Biochemist: The target is an FAD-binding domain-containing protein from Desulfurella, possibly just one domain of it, and the binder is a 90-residue minibinder.

Target sequence: MFYDCVVVGAGPAGSTAAKILSSFGYRVLIIDSKIFPREKLCGGCVSAKIIDYIPQINSLAKASTNKAILSYKKTACLEIESKEPFAYFVERKTFDKYLLDSALENGCEFRNEKLLSLSYDDSGIEVFTNANNYKTIYLIGADGANSIVRKILHIKPKFLVKTLQVETIYYNDSNVNIDIGFKGLNYYWNFPQNGVWGIASTKKNINKLFFKYYGNDMLINPKGYFIPIAFSKKNLGKKNILLVGDAACLADPFSLEGIYNAIFSAHLAAASILSYPKNPCQAYSALADKILEENKYSYFISKIVLNFPYFSFFQLSKGNENALADYLIGKKSSKELFWLLLKSLYQKTIK

Starting binder: MRRFREGDLFVLPVIVRDDDGDLQYVRVLIRRLASPSPRVLRFEARINDSPDRYLLEITDDGVTLTGPLPQLSPRTVREVAAQHGRLRVT

A model of the two together, with the target as the first chain:
Amino acid sequence: MFYDCVVVGAGPAGSTAAKILSSFGYRVLIIDSKIFPREKLCGGCVSAKIIDYIPQINSLAKASTNKAILSYKKTACLEIESKEPFAYFVERKTFDKYLLDSALENGCEFRNEKLLSLSYDDSGIEVFTNANNYKTIYLIGADGANSIVRKILHIKPKFLVKTLQVETIYYNDSNVNIDIGFKGLNYYWNFPQNGVWGIASTKKNINKLFFKYYGNDMLINPKGYFIPIAFSKKNLGKKNILLVGDAACLADPFSLEGIYNAIFSAHLAAASILSYPKNPCQAYSALADKILEENKYSYFISKIVLNFPYFSFFQLSKGNENALADYLIGKKSSKELFWLLLKSLYQKTIK
Amino acid sequence: MRRFREGDLFVLPVIVRDDDGDLQYVRVLIRRLASPSPRVLRFEARINDSPDRYLLEITDDGVTLTGPLPQLSPRTVREVAAQHGRLRVT
């Protein structure tokens, strides 16, 4: 069966790209191994910048916040407050279903099928699932952190961040909470708005660290997932196959938030197919350079914060609360924040 | 399928080249307006986060954007027409 575009994955990135393409007359098939609505391991914290792409976010989200509390090993706190919300909190099950339904209303087809393999050349793409075979001109890999499309292309992330998360029974705070000061790339987080708490780390012993921090006196079963990170145009696709969101390793390496970049990269990929149909990957790579640069500087910030947490909390952060707030709402880029923090480090060093 | 029913809100993805030659994504938010005929599509348009409002019309002859300056350049109008001239009355 022939389609103009096959979208692999019905999450936020895939549903967004499919909606855009079908709105402009493309025959679009979305495939996903899950029936929707489906459960998704995610903190559900979305950058408030998403309102530019999903104006309905206020009606879709359970809550928003303009406050974050940064602590150092539970012993001291810094409150960061922005003039506007910096984050929205969604339940992924209903959020992802809403976006998929919006694409289907635009004429996209959906099939609950698992991608097995691709065959592609200069003339087209053949898509092999557990149930059917399809022919298409374009393919969008939107199949998440464990992307089969990325693996078929022999594309690898630069590194993985490990997470463990559990759902809590308490919701009584409007703040995002982040606790740092632990050895290596290791921090703990809590989103009371979604009743979740967890750990993000590159360490092997993440389960031991989770229970050491949160205690063993609860009957809890934390669930893990990986967040792939990269800063290379190579991660964006090949020929007429474009990767978006976590399939392209586009999560922010500092905040570890992936939904904004998933939706934004879906816009860029769809626009590239529409406007540069003969070479969409080249146009997509040029447009996505803004995401890659933002993420590269976010990575540099994360290395400073996580490898020098004492300076980040006690020396740098007190001088930069307004800059951090502006960064969270999108008024400052990661590049601007990075250079401001370096300037603060230099000034303190020479005093 | 009724992609552009009156009142429908839609993001129109536009790619332009800036003065340095770099590709830029321009978000155009459109809302479907009542049409004078089946061969004319009318939209109210907003570009990025600007408060300004533009009239976007798509006909068999092409695409026009009408609105206040300086939020609209002839280059942006040409790019919208070139990239989205496939928005035709169905």

Where do they meet?

Structural biologist: On a mostly helical surface. The target's Ile20, Phe24, Ala271 and Leu287 offer nonpolar packing, while its Asp52, His267 and Lys290 offer polar partners. The binder covers them mainly with its first two strands, helped by a helix and a loop. The structures and every effect I describe come from computational prediction, not measurement.

Biochemist: The first step is V40R, at a binder loop position with no steady target contact. Is the predicted effect on affinity enhancing, neutral or detrimental?

Structural biologist: Detrimental. The variant cannot be placed reliably on the target. The contacts don't explain why, though the valine may support the binder's own fold.

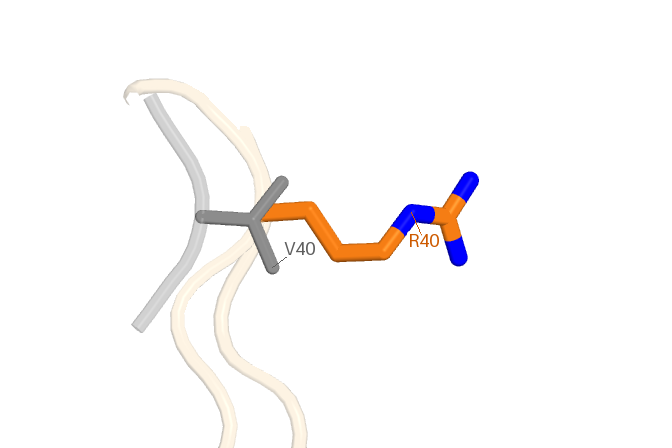
V40R overlaid on the earlier pose, with the old side chain gray and the new one orange; target residues, blue in close-ups, are too distant to appear here. The close-ups each come from a single predicted structure, whose polar contacts are dashed; the discussion ignores those that don't recur across predictions.

Biochemist: Next come L23I, R27Y and L87I. Binder Leu23 rests against target Ala283, Ala286 and Leu287, and binder Leu87 against target Phe24. Binder Arg27 touches target Asp52 and Tyr53, hydrogen bonding to the aspartate's backbone. Is predicted binding worse than for the starting design?

Structural biologist: Yes, far worse, and no credible pose emerges. Losing the positive charge beside target Asp52 could matter, but so could either change in side-chain branching.

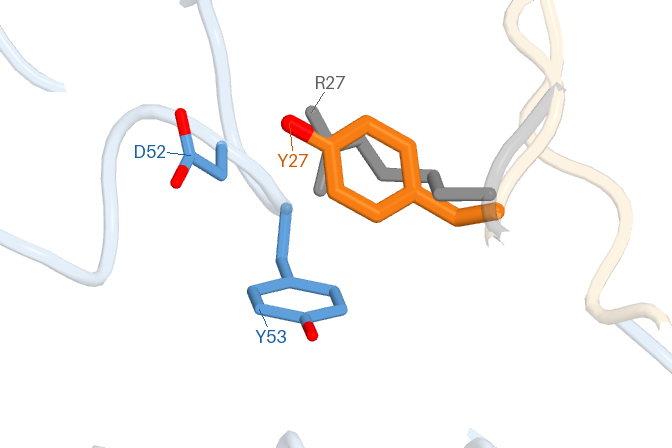
R27Y overlaid on the earlier pose, with target Asp52 and Tyr53.

Biochemist: I30L, R53P and A81K alter the binder's second strand, a loop and the helix, at positions without steady target contacts. Is the binder expected to become less sticky?

Structural biologist: No, it is predicted to be far stickier, and this becomes the best design so far. The new residues also lack steady contacts, but the interface shifts. Binder Val11, Arg27 and Arg86 gain packing against target Ile20, His267 and Phe24, respectively, while binder His84 leaves that phenylalanine. Proline might stiffen the loop, or leucine adjust the core, but no single mutation can take the credit.

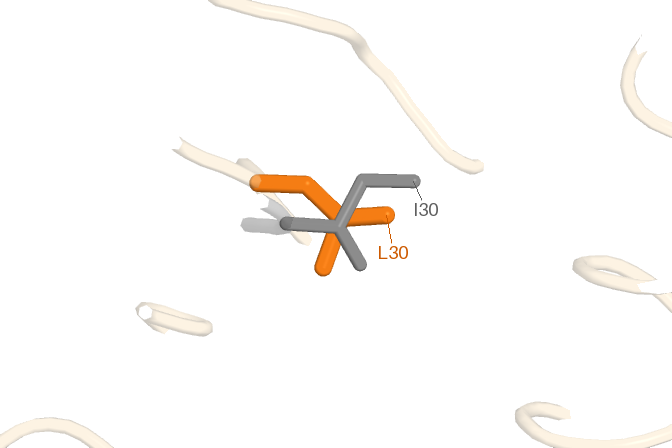
I30L, with no target residue near enough to draw.

Biochemist: On that background, take R86L. This arginine in the binder's helix lies against target Phe24 and hydrogen bonds to the backbone of target Leu274. Is the variant predicted to bind more strongly?

Structural biologist: No, the prediction is weaker binding. Leucine only grazes target Phe24, and binder Arg27 loses contact with target His267. Arginine probably suits this spot because its long stem can pack against the ring while its tip donates a hydrogen bond, which leucine's side chain cannot do.

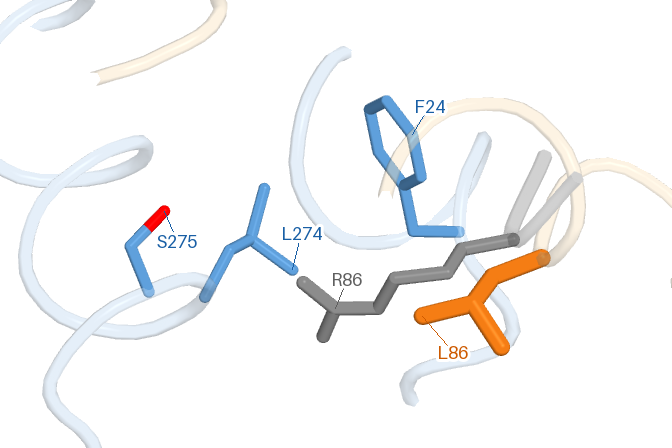
R86L, with target Phe24, Leu274 and Ser275.

Biochemist: Q71G changes a binder loop residue with no lasting hold on the target. Would it be preferred over the best design so far?

Structural biologist: No, the version with glutamine is predicted to bind better. Glycine makes no steady contact either, but binder Leu87 loses target Ser23, and binder Arg88 loses both its backbone hydrogen bond to that serine and its packing with target Phe24. Added flexibility may unsettle the binder's C-terminal region.

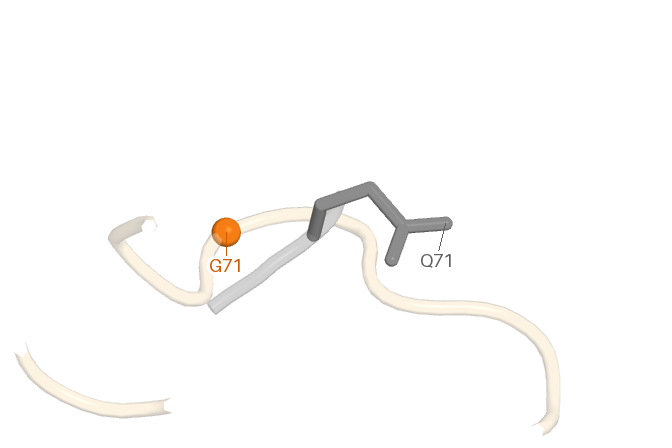
Q71G, with the old binder overlaid on the new pose and no target residue in range.

Biochemist: Now Y25E, Q83F and L87I. Binder Tyr25, on the second strand, hydrogen bonds to target His267 and packs against it, Leu268 and Ala271. Binder Gln83 and Leu87 both touch target Phe24, and the leucine also meets target Ser23. How would you classify the modelled effect on affinity?

Structural biologist: Detrimental. Binder Glu25 keeps target Leu268 and hydrogen bonds to target Tyr53, but gives up the histidine and alanine. Binder Phe83 and Ile87 still touch target Phe24, and new contacts near the binder's N-terminus don't make up the difference. The missing tyrosine ring is a plausible cause, though it isn't isolated.

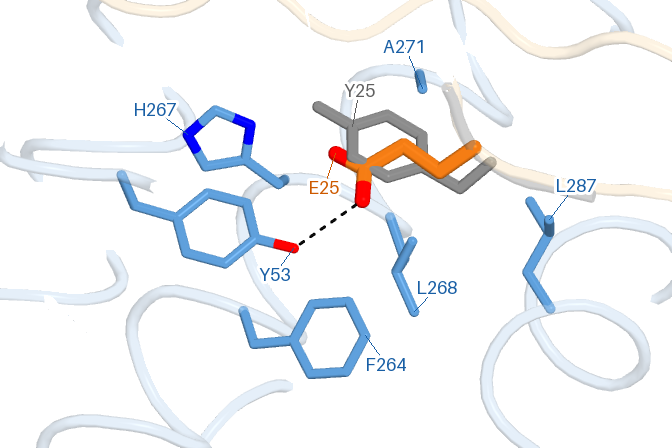
Y25E, with target residues including Tyr53, His267, Leu268 and Ala271.

Biochemist: Consider Q24W, R27K and R86F. Binder Gln24 hydrogen bonds to target Lys290, binder Arg27 engages target Asp52, Tyr53 and His267, and binder Arg86 links target Phe24 and Leu274. Is this a worse binder in the prediction?

Structural biologist: Yes, much worse. Binder Trp24 and Phe86 pack against target Lys290 and Phe24, respectively, without the old hydrogen bonds. Binder Lys27 keeps the arginine's contacts except target His267. Binder Leu87 also comes away, and binder Arg88 loses its backbone bond to target Ser23. Aromatic bulk seems a poor substitute for those polar links.

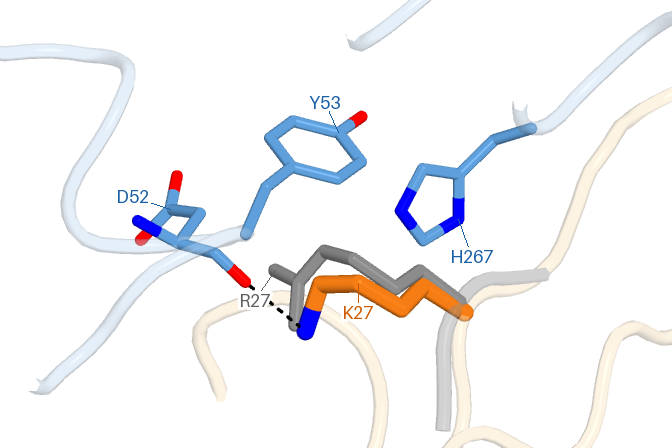
R27K, with target Asp52, Tyr53 and His267.

Biochemist: I58R replaces an isoleucine on the binder's fourth strand that has no steady target contact. Does the modelled binder lose stickiness?

Structural biologist: No, it is predicted to be stickier, so the mutation is carried forward. Binder Arg58 has no steady contact itself. Elsewhere, binder Phe10 gains target Ser23 and Phe24, and binder Val11 trades target Ile20 for Tyr53. Binder Arg27 loses target His267 and its bond to the backbone of target Asp52, though it has a salt bridge with that aspartate. The benefit looks indirect, perhaps a change in how the sheet sits.

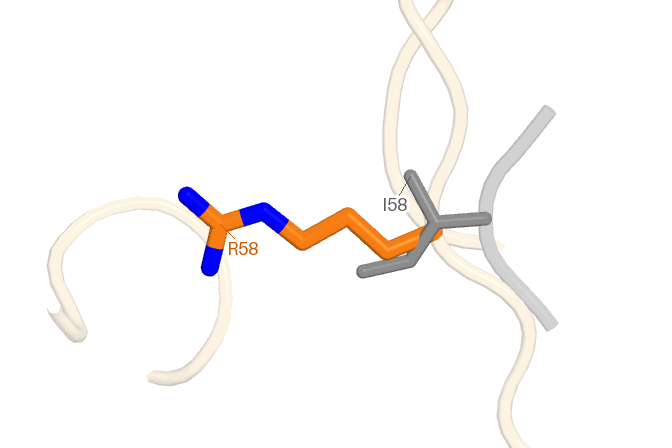
I58R, with no target residue close enough to show.

Biochemist: Q83M changes the glutamine in the binder's helix that leans on target Phe24. Is stronger binding predicted?

Structural biologist: No, it appears comparable, so glutamine stays. Methionine packs against the same ring, suggesting that a neutral side chain of similar reach is enough.

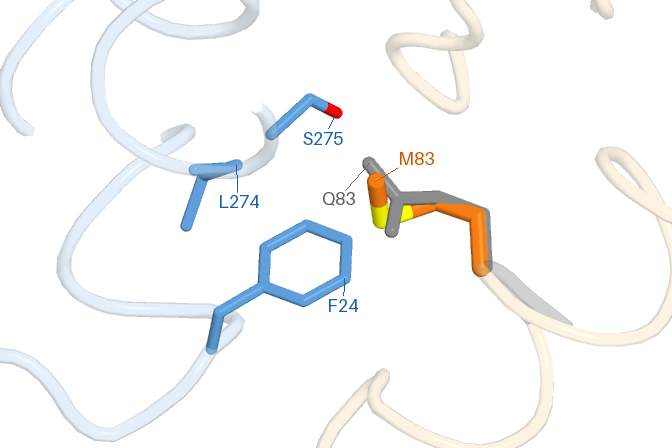
Q83M, with target Phe24, Leu274 and Ser275.

Biochemist: The next step combines I15D, L23V and R27H. Binder Ile15, on the first strand, contacts target Ala271, Tyr276 and Leu287. Binder Leu23 contacts target Tyr276, Ala283 and Leu287, and binder Arg27 pairs with target Asp52 and touches target Tyr53. Would this variant be preferred for engaging the target?

Structural biologist: No, the best design so far is predicted to bind far better. The variant has no dependable pose. Aspartate would put a charge in a nonpolar patch, valine has less reach, and histidine would probably forfeit the salt bridge. Any of these could contribute.

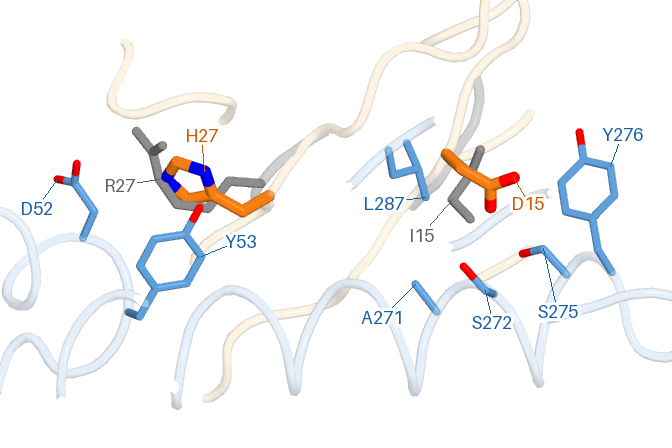
R27H and I15D overlaid on the earlier pose, with target residues including Asp52, Tyr53, Ala271, Tyr276 and Leu287.

Biochemist: What about D8E, L9I and Q83E? Binder Asp8 has no steady contact, its first-strand neighbour Leu9 touches target Pro55 and Gln56, and binder Gln83 touches target Phe24. Is the computed effect enhancing, neutral or detrimental?

Structural biologist: Strongly detrimental. Binder Glu8 sits near target Glu105, binder Ile9 retains only target Pro55, and binder Glu83 merely brushes target Phe24, Leu274 and Ser275. Binder Phe10 loses its packing too. Repulsion between like charges and an acid beside an aromatic ring are both possible costs.

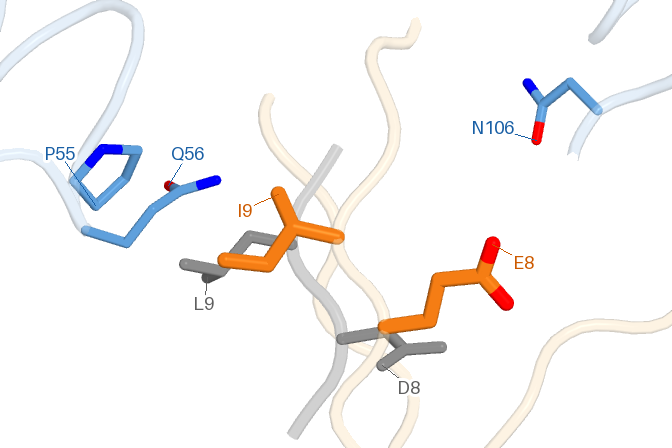
L9I and D8E, with target Pro55, Gln56 and Asn106.

Biochemist: Take R2H, I15S and L87D. Binder Arg2, in a loop, forms a salt bridge with target Glu105. Binder Ile15 covers target Ala271, Tyr276 and Leu287, and binder Leu87 covers target Ser23 and Phe24. Is binding expected to be worse?

Structural biologist: Yes, far worse, and the binder's placement becomes uncertain. The likely explanation is that two hydrophobic contacts turn polar while a charge pair is weakened, but their shares can't be separated.

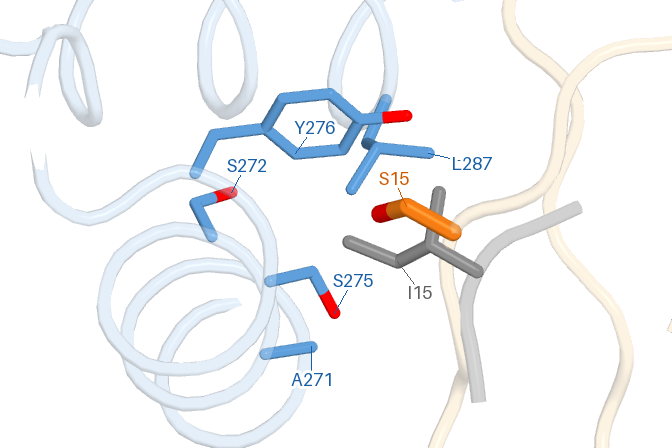
I15S, with target Ala271, Ser272, Ser275, Tyr276 and Leu287.

Biochemist: And I15L alone, at that same patch of target Ala271, Tyr276 and Leu287? Is the binder predicted to be less sticky?

Structural biologist: No, about equally sticky in the prediction, so isoleucine stays. Leucine keeps those contacts and adds target Ser275. The patch seems to accept either hydrophobic shape, and an extra contact need not bring a gain.

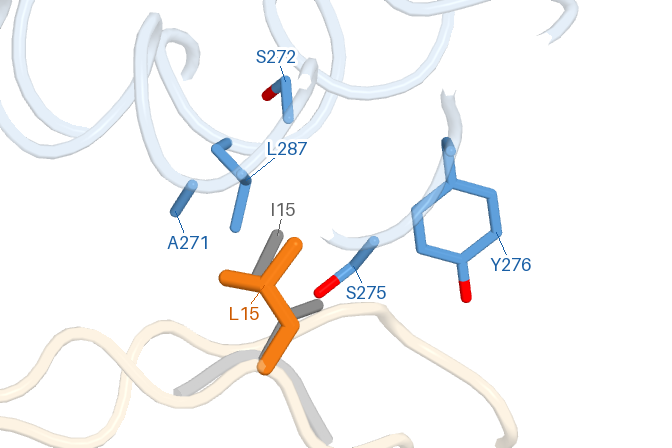
I15L, with target Ala271, Ser272, Ser275, Tyr276 and Leu287.

Biochemist: Now Q24Y, R27I and L87W. Binder Gln24 bonds to target Lys290, binder Arg27 engages target Asp52 and Tyr53, and binder Leu87 meets target Ser23 and Phe24. Is this variant predicted to bind more strongly?

Structural biologist: No, it is predicted to bind far more weakly, with no trustworthy pose. Isoleucine cannot form the salt bridge, and the larger aromatics may fit poorly, though the cause remains unresolved.

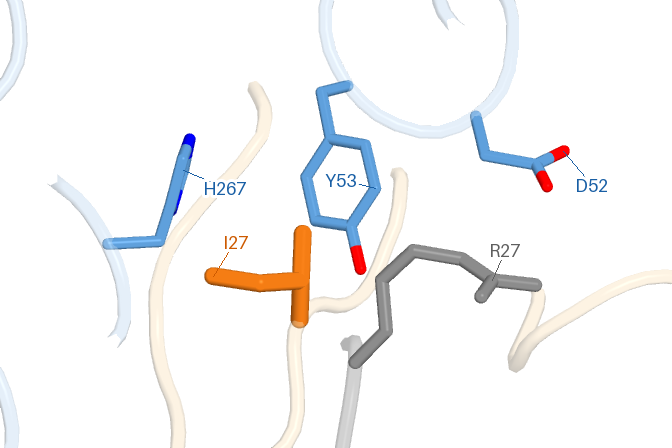
R27I overlaid on the earlier pose, with target Asp52, Tyr53 and His267.

Biochemist: Which design is best overall?

Structural biologist: The one carrying I30L, R53P, I58R and A81K. Its interface is confidently modelled and its predicted binding is far better than the start's, although none of these residues steadily touches the target.

Final binder: MRRFREGDLFVLPVIVRDDDGDLQYVRVLLRRLASPSPRVLRFEARINDSPDPYLLERTDDGVTLTGPLPQLSPRTVREVKAQHGRLRVT

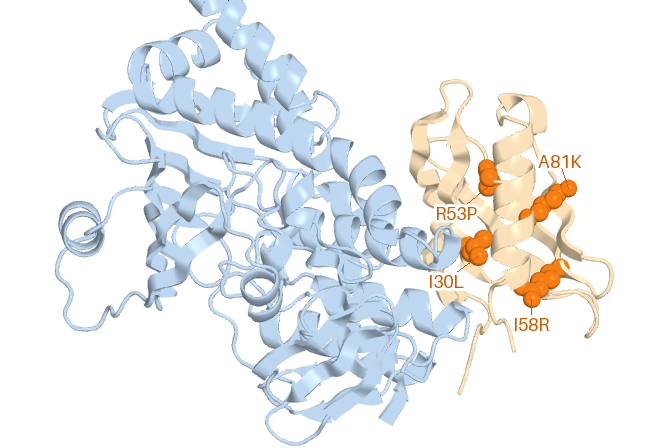
The whole final complex, with the target pale blue, the binder pale orange and side chains that differ from the start as orange spheres.

Biochemist: So what does this target want from a binder?

Structural biologist: The predictions favor hydrophobic packing bordered by polar links. Binder Phe10, Leu12, Pro13 and Leu87 gather around target Phe24, joined by a neutral glutamine or methionine at binder position 83. Isoleucine or leucine at binder position 15 works with binder Leu23 to cover target Tyr276 and Leu287, while binder Tyr25 gives target His267 both a ring and a hydrogen bond.

Around that packing, they favor binder Arg86 reaching the backbone of target Leu274, binder Arg27 and Arg2 pairing with target Asp52 and Glu105, and binder Gln24 bonding to target Lys290. Of these, only binder Arg86 is tested alone.

They weigh against small polar or acidic residues on the hydrophobic patches, bulky aromatics replacing the polar links, and acid near target Glu105, though that evidence comes from combined mutations. Away from the interface, they favor keeping binder Val40 and Gln71 along with the retained mutations, probably because the scaffold determines how the contact residues are presented.